The target is the large ribosomal subunit protein uL5 from Pseudomonadota.

Target sequence: MQTLTEKLYKNSIEDLNKKFSYKNSMAIPKLKMVSVNVGIKASESDNKTLAYLLSQISNITGQKAVLTKSRKAISTFKLRKDLAIGCRVTLRGKKMYHFLDKLINIALPRIRDFRGLSANGFNQSNHYSFGIKEHNIFLEVDLDNIPKLFGLNITVVTTAKTKEEALFLLKKINFPIK

Starting minibinder sequence: MDYPTNPRDLLKYFIREYRRARRIIEEGEEDAEDARIKMGWYRRRIENILKLEGLEDLFEEIFEELEQ

Co-folded model of the target and the binder:
């Protein structure tokens, strides 16, 4: 079944052409991938915490998460290179649209006093990044049995060549950007 | 939990959450300001789905029913 987010993107192609006057269909921006990253302190990086993190992020994204490792050795606290410090998932295709659909339509409105996402989240490559303070905004998270709350850092990668194109595309799929 | 995966199931979800938020406000519960913000988001989501489906003419009728 096609998600609302994918339907909105396909409908937005005409509007994108009207606003930006692309010369060919390959120039029209599209959603390339979504990256979900979670980090934890090295002091909290035990087997139970990592197993919980992997399970929760895998359930939230619908794709198996992968551990991320420290790139630096910090000898004063016995932090070694390659110590697991979080996890990540990269979503493409249908899984990307399913995740975006639940994020935009269900999870983000559940944030307490949510007033929208900052327009300042675009980088020099026109990728959009923002953070979620607590993973419990997702319905998959059982509020009664949360050993620890984790923040998520979400990056939406598009093929847009300018910030204006990326912003227009994201607003067309109902990203709540101010 | 099963997320709504299509526009019609999402519409049902948004209507339910709009009603829940409105009830919190009407009962004077502690989270009334948060509920007011959420009600606004769910109203906008309902409007967007109805617009996508070509049903803008039903906006007033639907929200009059929801306020019952």
């Amino acid at each position: 079944m096609q998600t609302l987010t994918e339907k909105l993107y396909k409908n937005s192609i005409e509007d994108l052409n009207k606003k930006f006057s692309y010369k060919n269909s390959m120039a029209i921006p599209k959603l390339k991938m979504v990256s979900v990253n979670v980090g934890i302190k090295a002091s909290e990086s035990d087997n139970k915490t990592l197993a919980y993190l992997l399970s929760q992020i895998s359930n939230i994204t619908g794709q198996k998460a992968v551990l991320t490792k420290s790139r630096k050795a910090i000898s004063t606290f016995k932090l070694r290179k390659d110590l697991a410090i979080g996890c990540r998932v990269t979503l493409r295709g249908k899984k990307m649209y399913h995740f975006l659909d639940k994020l935009i339509n269900i999870a983000l409105p559940r944030i307490r006093d949510f007033r929208g996402l900052s327009a300042n989240g675009f980088n020099q490559s026109n990728h959009y990044s923002f953070g979620i303070k607590e993973h419990n905004i997702f319905l998959e998270v059982d509020l009664d049995n949360i050993p620890k709350l984790f923040g998520l850092n979400i990056t939406v990668v598009t093929t847009a060549k300018t910030k204006e194109e990326a912003l227009f595309l994201l607003k067309k799929i109902n990203f709540p950007i101010k | 939990m099963d997320y709504p995966t299509n526009p019609r199931d999402l519409l049902k979800y948004f209507i339910r959450e709009y009603r829940r938020a409105r009830r919190i406000i009407e009962e004077g519960e502690e989270d009334a300001e948060d509920a007011r913000i959420k009600m606004g988001w769910y109203r906008r989501r309902i409007e967007n789905i109805l617009k996508l489906e070509g049903l803008e003419d039903l906006f007033e009728e639907i929200f009059e029913e929801l306020e019952q």

All structures and binding effects described here come from prediction, and none has been measured.

What does Asn48Thr, in the binder's second helix, do to the starting design? It is predicted to be harmless, with no real gain. Asn48 only grazes the target's Asn174, and threonine merely brushes that residue and Leu8, so neither small polar side chain appears to contribute much. The starting design remains the parent sequence, the one on which the next substitutions are made.

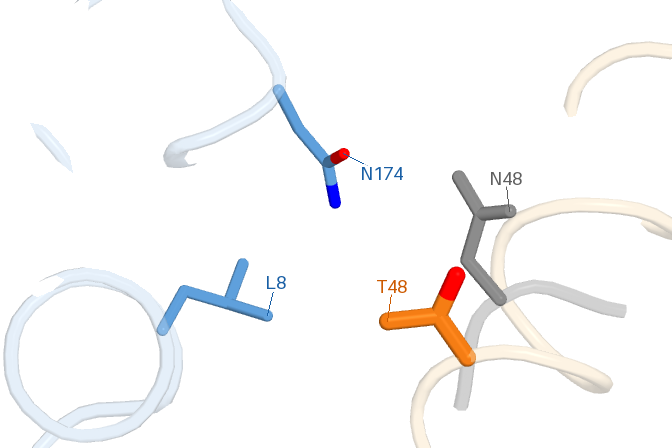
Asn48Thr near the target's Leu8 and Asn174, with the old side chain gray, the new one orange and target residues blue. Each close-up shows one of several predicted models, with close polar atoms joined by dashes; the discussion ignores those that don't recur across predictions.

How does the binder fare with Tyr3Val in its opening loop and Arg45Thr in the second helix? Predicted binding is far weaker, and the parent stays. Tyr3 lies against the target's Lys102, Ile106, Leu139 and Glu140, hydrogen bonding to Glu140 and the Leu139 backbone. Arg45 hydrogen bonds to the backbone of the target's Ile104 and Asn174. The shorter, branched replacements probably cannot reach these partners, but the model finds no reliable placement for this design, and either substitution could be responsible.

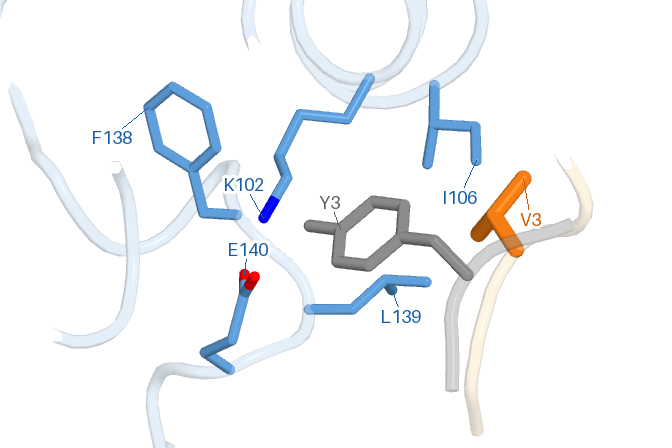
Tyr3Val laid onto the earlier design's pose, beside the target's Lys102, Ile106, Phe138, Leu139 and Glu140.

What follows from Asp31Asn, in the loop between the helices, together with Lys38Arg and Arg45Asp in the second helix? The design is far less likely to bind, by the model, and is set aside. In the parent, Asp31 forms a salt bridge with the target's Arg112, while Lys38 rests on Arg110 and hydrogen bonds to the Ile111 backbone. Asparagine removes the bridge's negative charge, and aspartate at 45 cannot donate hydrogen bonds as arginine does. With no dependable structure, these remain possible causes only.

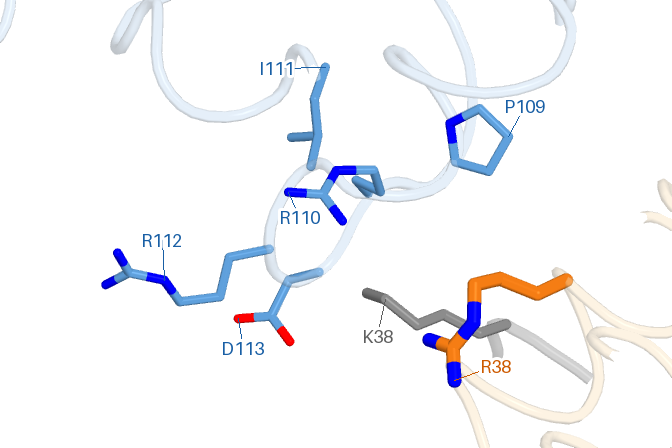
Lys38Arg beside the target's Pro109, Arg110, Ile111, Arg112 and Asp113.

What about Lys38Phe with Glu53Lys, both in the second helix? The pair is expected to reduce affinity greatly and is not kept. Phenylalanine cannot make the side-chain hydrogen bond of Lys38, and lysine at 53 would replace a salt bridge to the target's Lys7 with like charges. Both are plausible costs, though the binding arrangement is too uncertain to separate them.

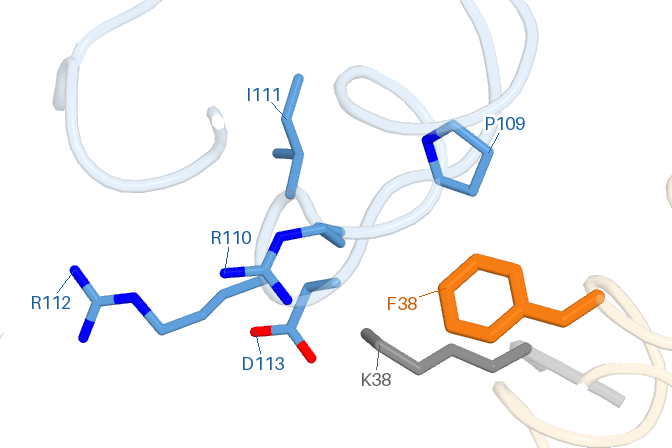
Lys38Phe beside the target's Pro109, Arg110, Ile111, Arg112 and Asp113.

How does Leu10Phe, in the first helix, compare? It is superior by the score and becomes the parent sequence. Leu10 touches the target's Leu4 and Ile106, and phenylalanine keeps both while reaching Asp101 and Asn105. The broader ring probably covers this helical surface more fully, outweighing losses elsewhere such as the hydrogen bond from the binder's Trp41 to the target's Phe114 backbone.

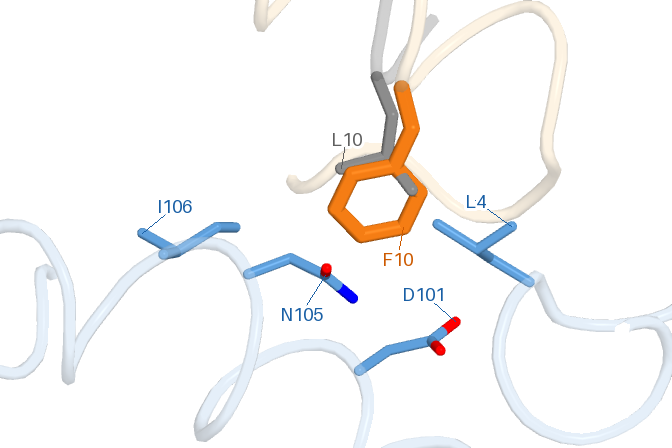
Leu10Phe among the target's Leu4, Asp101, Asn105 and Ile106.

What happens when the first helix takes Pro7Leu, Ala21Asn and Arg22Lys? Predicted binding is stronger, and all three enter the parent sequence. Pro7 meets the target's Leu4, whereas leucine also extends to the target's Lys7. Positions 21 and 22 make no lasting contact before or after. Farther away, the binder's Glu33, Asp34 and Trp41 engage the target's Arg115, while the Asp31 salt bridge to Arg112 disappears. Added nonpolar packing at 7 is a reasonable explanation, but no substitution here is tested alone.

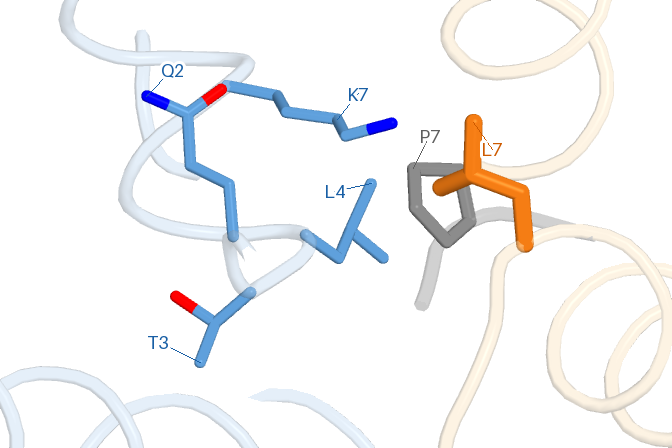
Pro7Leu beside the target's Gln2, Thr3, Leu4 and Lys7.

What is the effect of Tyr3Met combined with Ile37Trp and Arg45Asn in the second helix? The design is far inferior by the score and is dropped. Methionine retains much of the packing of Tyr3 but loses its hydrogen bonds and its contact with the target's Glu140. Asparagine at 45 still hydrogen bonds to the target's Asn174, yet gives up Ile104 and Asn105. Tryptophan at 37 adds the target's Phe114 to its contact with Arg115, as the binder's Trp41 loses both, perhaps through crowding. Any of these could contribute.

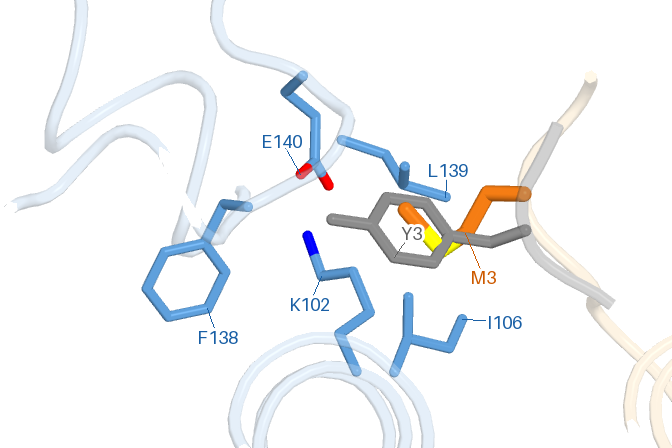
Tyr3Met beside the target's Lys102, Ile106, Phe138, Leu139 and Glu140.

What does Lys38Val do by itself? It is predicted to be very harmful, so lysine stays. In the current parent, Lys38 hydrogen bonds to the backbone of the target's Pro109, whereas valine scarcely reaches Phe114. This suggests that the site favors a long, flexible side chain able to donate a hydrogen bond. The earlier design with arginine here also changed two other residues, so it does not settle whether arginine could serve.

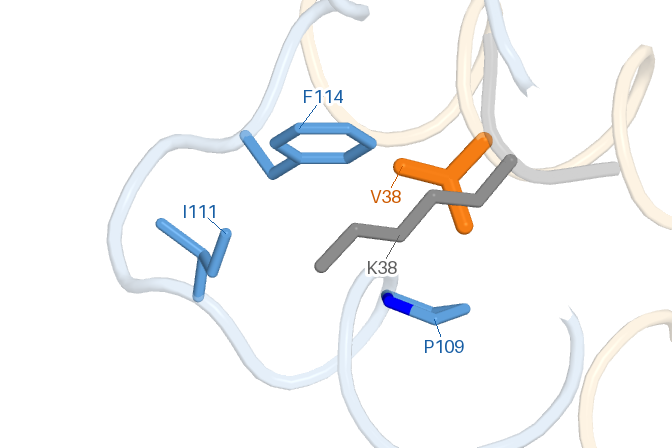
Lys38Val near the target's Pro109, Ile111 and Phe114.

How do Tyr3Phe and Arg45Leu work together? By the model, the binder becomes much less likely to bind, and neither is retained. Phenylalanine still lies against the target's Ile106, Leu139 and Glu140, but lacks the hydroxyl and loses the hydrogen bonds and the Lys102 contact. Leucine at 45 makes only glancing contact with the target's Asn105, Pro109 and Asn174. Nonpolar bulk seems insufficient at one or both sites.

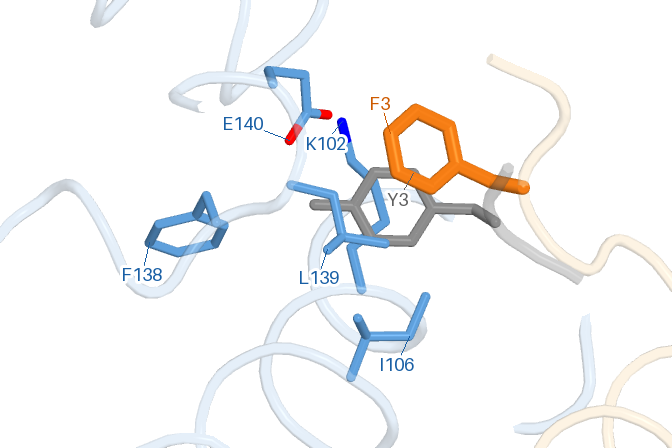
Tyr3Phe beside the target's Lys102, Ile106, Phe138, Leu139 and Glu140.

What comes of Asp34Ser and Arg45Tyr in the second helix? They are expected to enhance affinity, and both join the parent sequence. Asp34 forms a salt bridge with the target's Arg115 but sits near the like-charged Asp113. Serine gives up the bridge, rests against Asp113 and hydrogen bonds to the Phe114 backbone. Tyrosine at 45 loses arginine's bonds to the target's Ile104 and Asn105, yet preserves the packing and backbone hydrogen bond at Asn174. Relief of repulsion may help, and reach with a hydrogen-bond donor may matter more at 45 than charge, though the two effects cannot be separated.

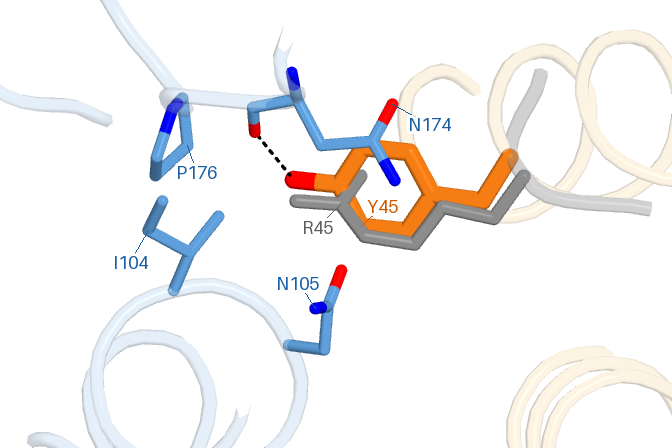
Arg45Tyr among the target's Ile104, Asn105, Asn174 and Pro176.

Does Lys51Ile, late in the second helix, make a difference? Predicted binding is about the same, and the parent is unchanged. Lys51 only skims the target's Asn11 and Asp15, and isoleucine skims Asn11. The position seems too peripheral for its charge to matter much.

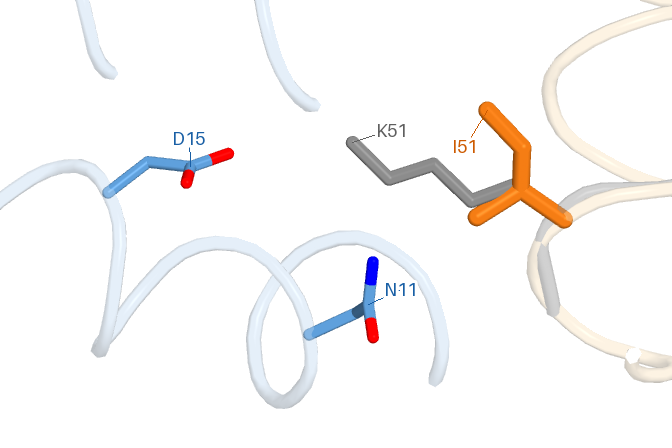
Lys51Ile near the target's Asn11 and Asp15.

What results from Lys12Glu and Arg19Lys in the first helix, plus Asp31Asn? The design is about level by the score and is not adopted. Positions 12 and 19 have no persistent target contact in either form. Asp31, having already lost its salt bridge, just brushes the target's Asp113, as does asparagine, so little is at stake in this parent.

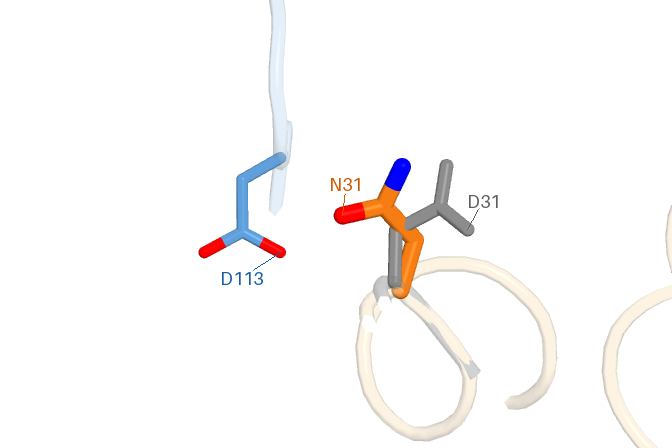
Asp31Asn near the target's Asp113.

How does the second helix respond to Tyr42Phe? The substitution is predicted to be harmless, without displacing the parent. Both rings sit against the target's Pro109, suggesting that the ring supplies the useful contact and the hydroxyl is dispensable.

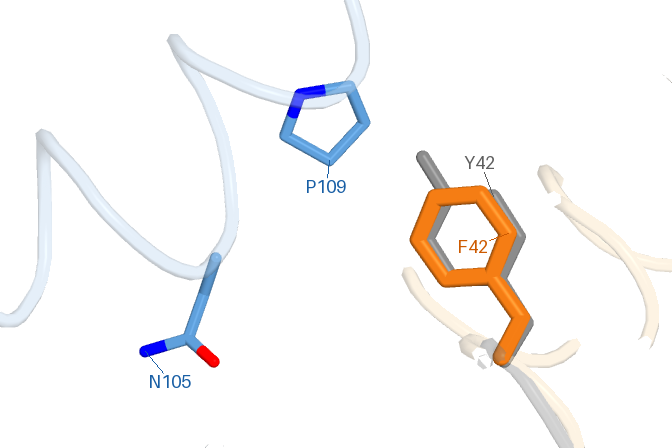
Tyr42Phe beside the target's Asn105 and Pro109.

What does Tyr3Ile do alone? Predicted binding is weaker, so tyrosine is kept. Isoleucine touches the target's Lys102, Leu139 and Glu140, but loses Ile106 and the hydrogen bonds. This isolates a preference for tyrosine, probably for its ring and hydroxyl together, consistent with the designs carrying valine, methionine or phenylalanine here.

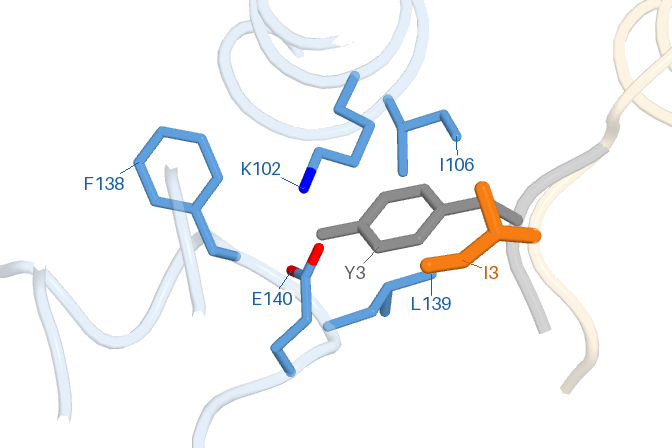
Tyr3Ile beside the target's Lys102, Ile106, Phe138, Leu139 and Glu140.

Where do Phe10Asp, Tyr42Asp and Leu52Tyr lead? The model rates binding as far less likely, and the parent stands. Aspartates replace the rings that cover the target's Leu4, Asp101 and Asn105 and its Pro109, and the one at 10 could be repelled by Asp101. Tyrosine may also be too bulky where Leu52 fits against the target's Lys7, Leu8 and Asn11. No trustworthy complex emerges to distinguish these possibilities.

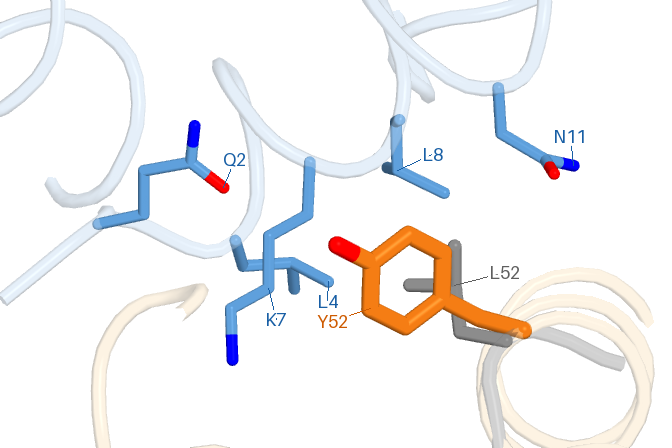
Leu52Tyr laid onto the earlier design's pose, near the target's Gln2, Leu4, Lys7, Leu8 and Asn11.

What is the effect of Ile49Val in the second helix? Expected affinity hardly changes, and isoleucine stays. Both side chains lie at the edge of contact with the target's Leu4, so removing a methylene group apparently costs little.

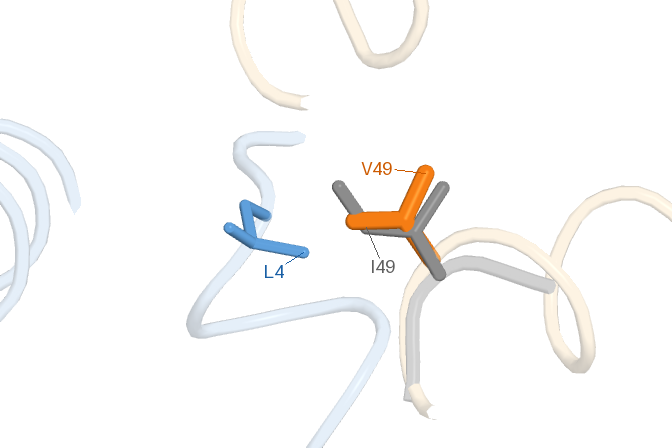
Ile49Val near the target's Leu4.

The best design overall carries Pro7Leu, Leu10Phe, Ala21Asn, Arg22Lys, Asp34Ser and Arg45Tyr. It is far superior to the start by the score, and its interface is predicted with confidence.

Final sequence: MDYPTNLRDFLKYFIREYRRNKRIIEEGEEDAESARIKMGWYRRYIENILKLEGLEDLFEEIFEELEQ

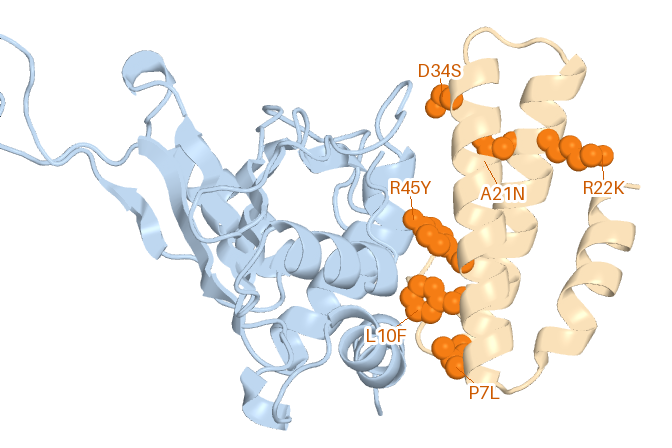
The whole final complex, with the target pale blue, the binder pale orange and side chains that differ from the start as orange spheres.

Against this target, the predictions favor a binder that combines nonpolar packing with hydrogen bonds to exposed backbone. They favor tyrosine at 3 for the target's Leu139 and Glu140, lysine at 38 for its Pro109 backbone, and a long hydrogen-bond donor such as tyrosine at 45 for its Asn174. A small, neutral polar residue at 34 accompanies that tyrosine well, facing the target's Asp113 and Phe114. In the best model, the binder's Leu7, Phe10, Tyr13, Phe14 and Leu52 cover the target's helical surface around Leu4, Leu8, Asn105 and Ile106. The binder's Trp41, never varied, spans the target's Phe114, Arg115, Gly116 and Pro176, and either tyrosine or phenylalanine at 42 suits Pro109.

The predictions argue against replacing Tyr3 with a nonpolar residue or Lys38 with valine. Less certainly, because these changes came in combinations, they disfavor short or purely nonpolar residues at 45, aspartates in place of the packing rings, and a positive charge facing the target's Lys7. Binder positions 12, 19, 31, 48, 49 and 51 tolerate the substitutions tried but show no predicted gain.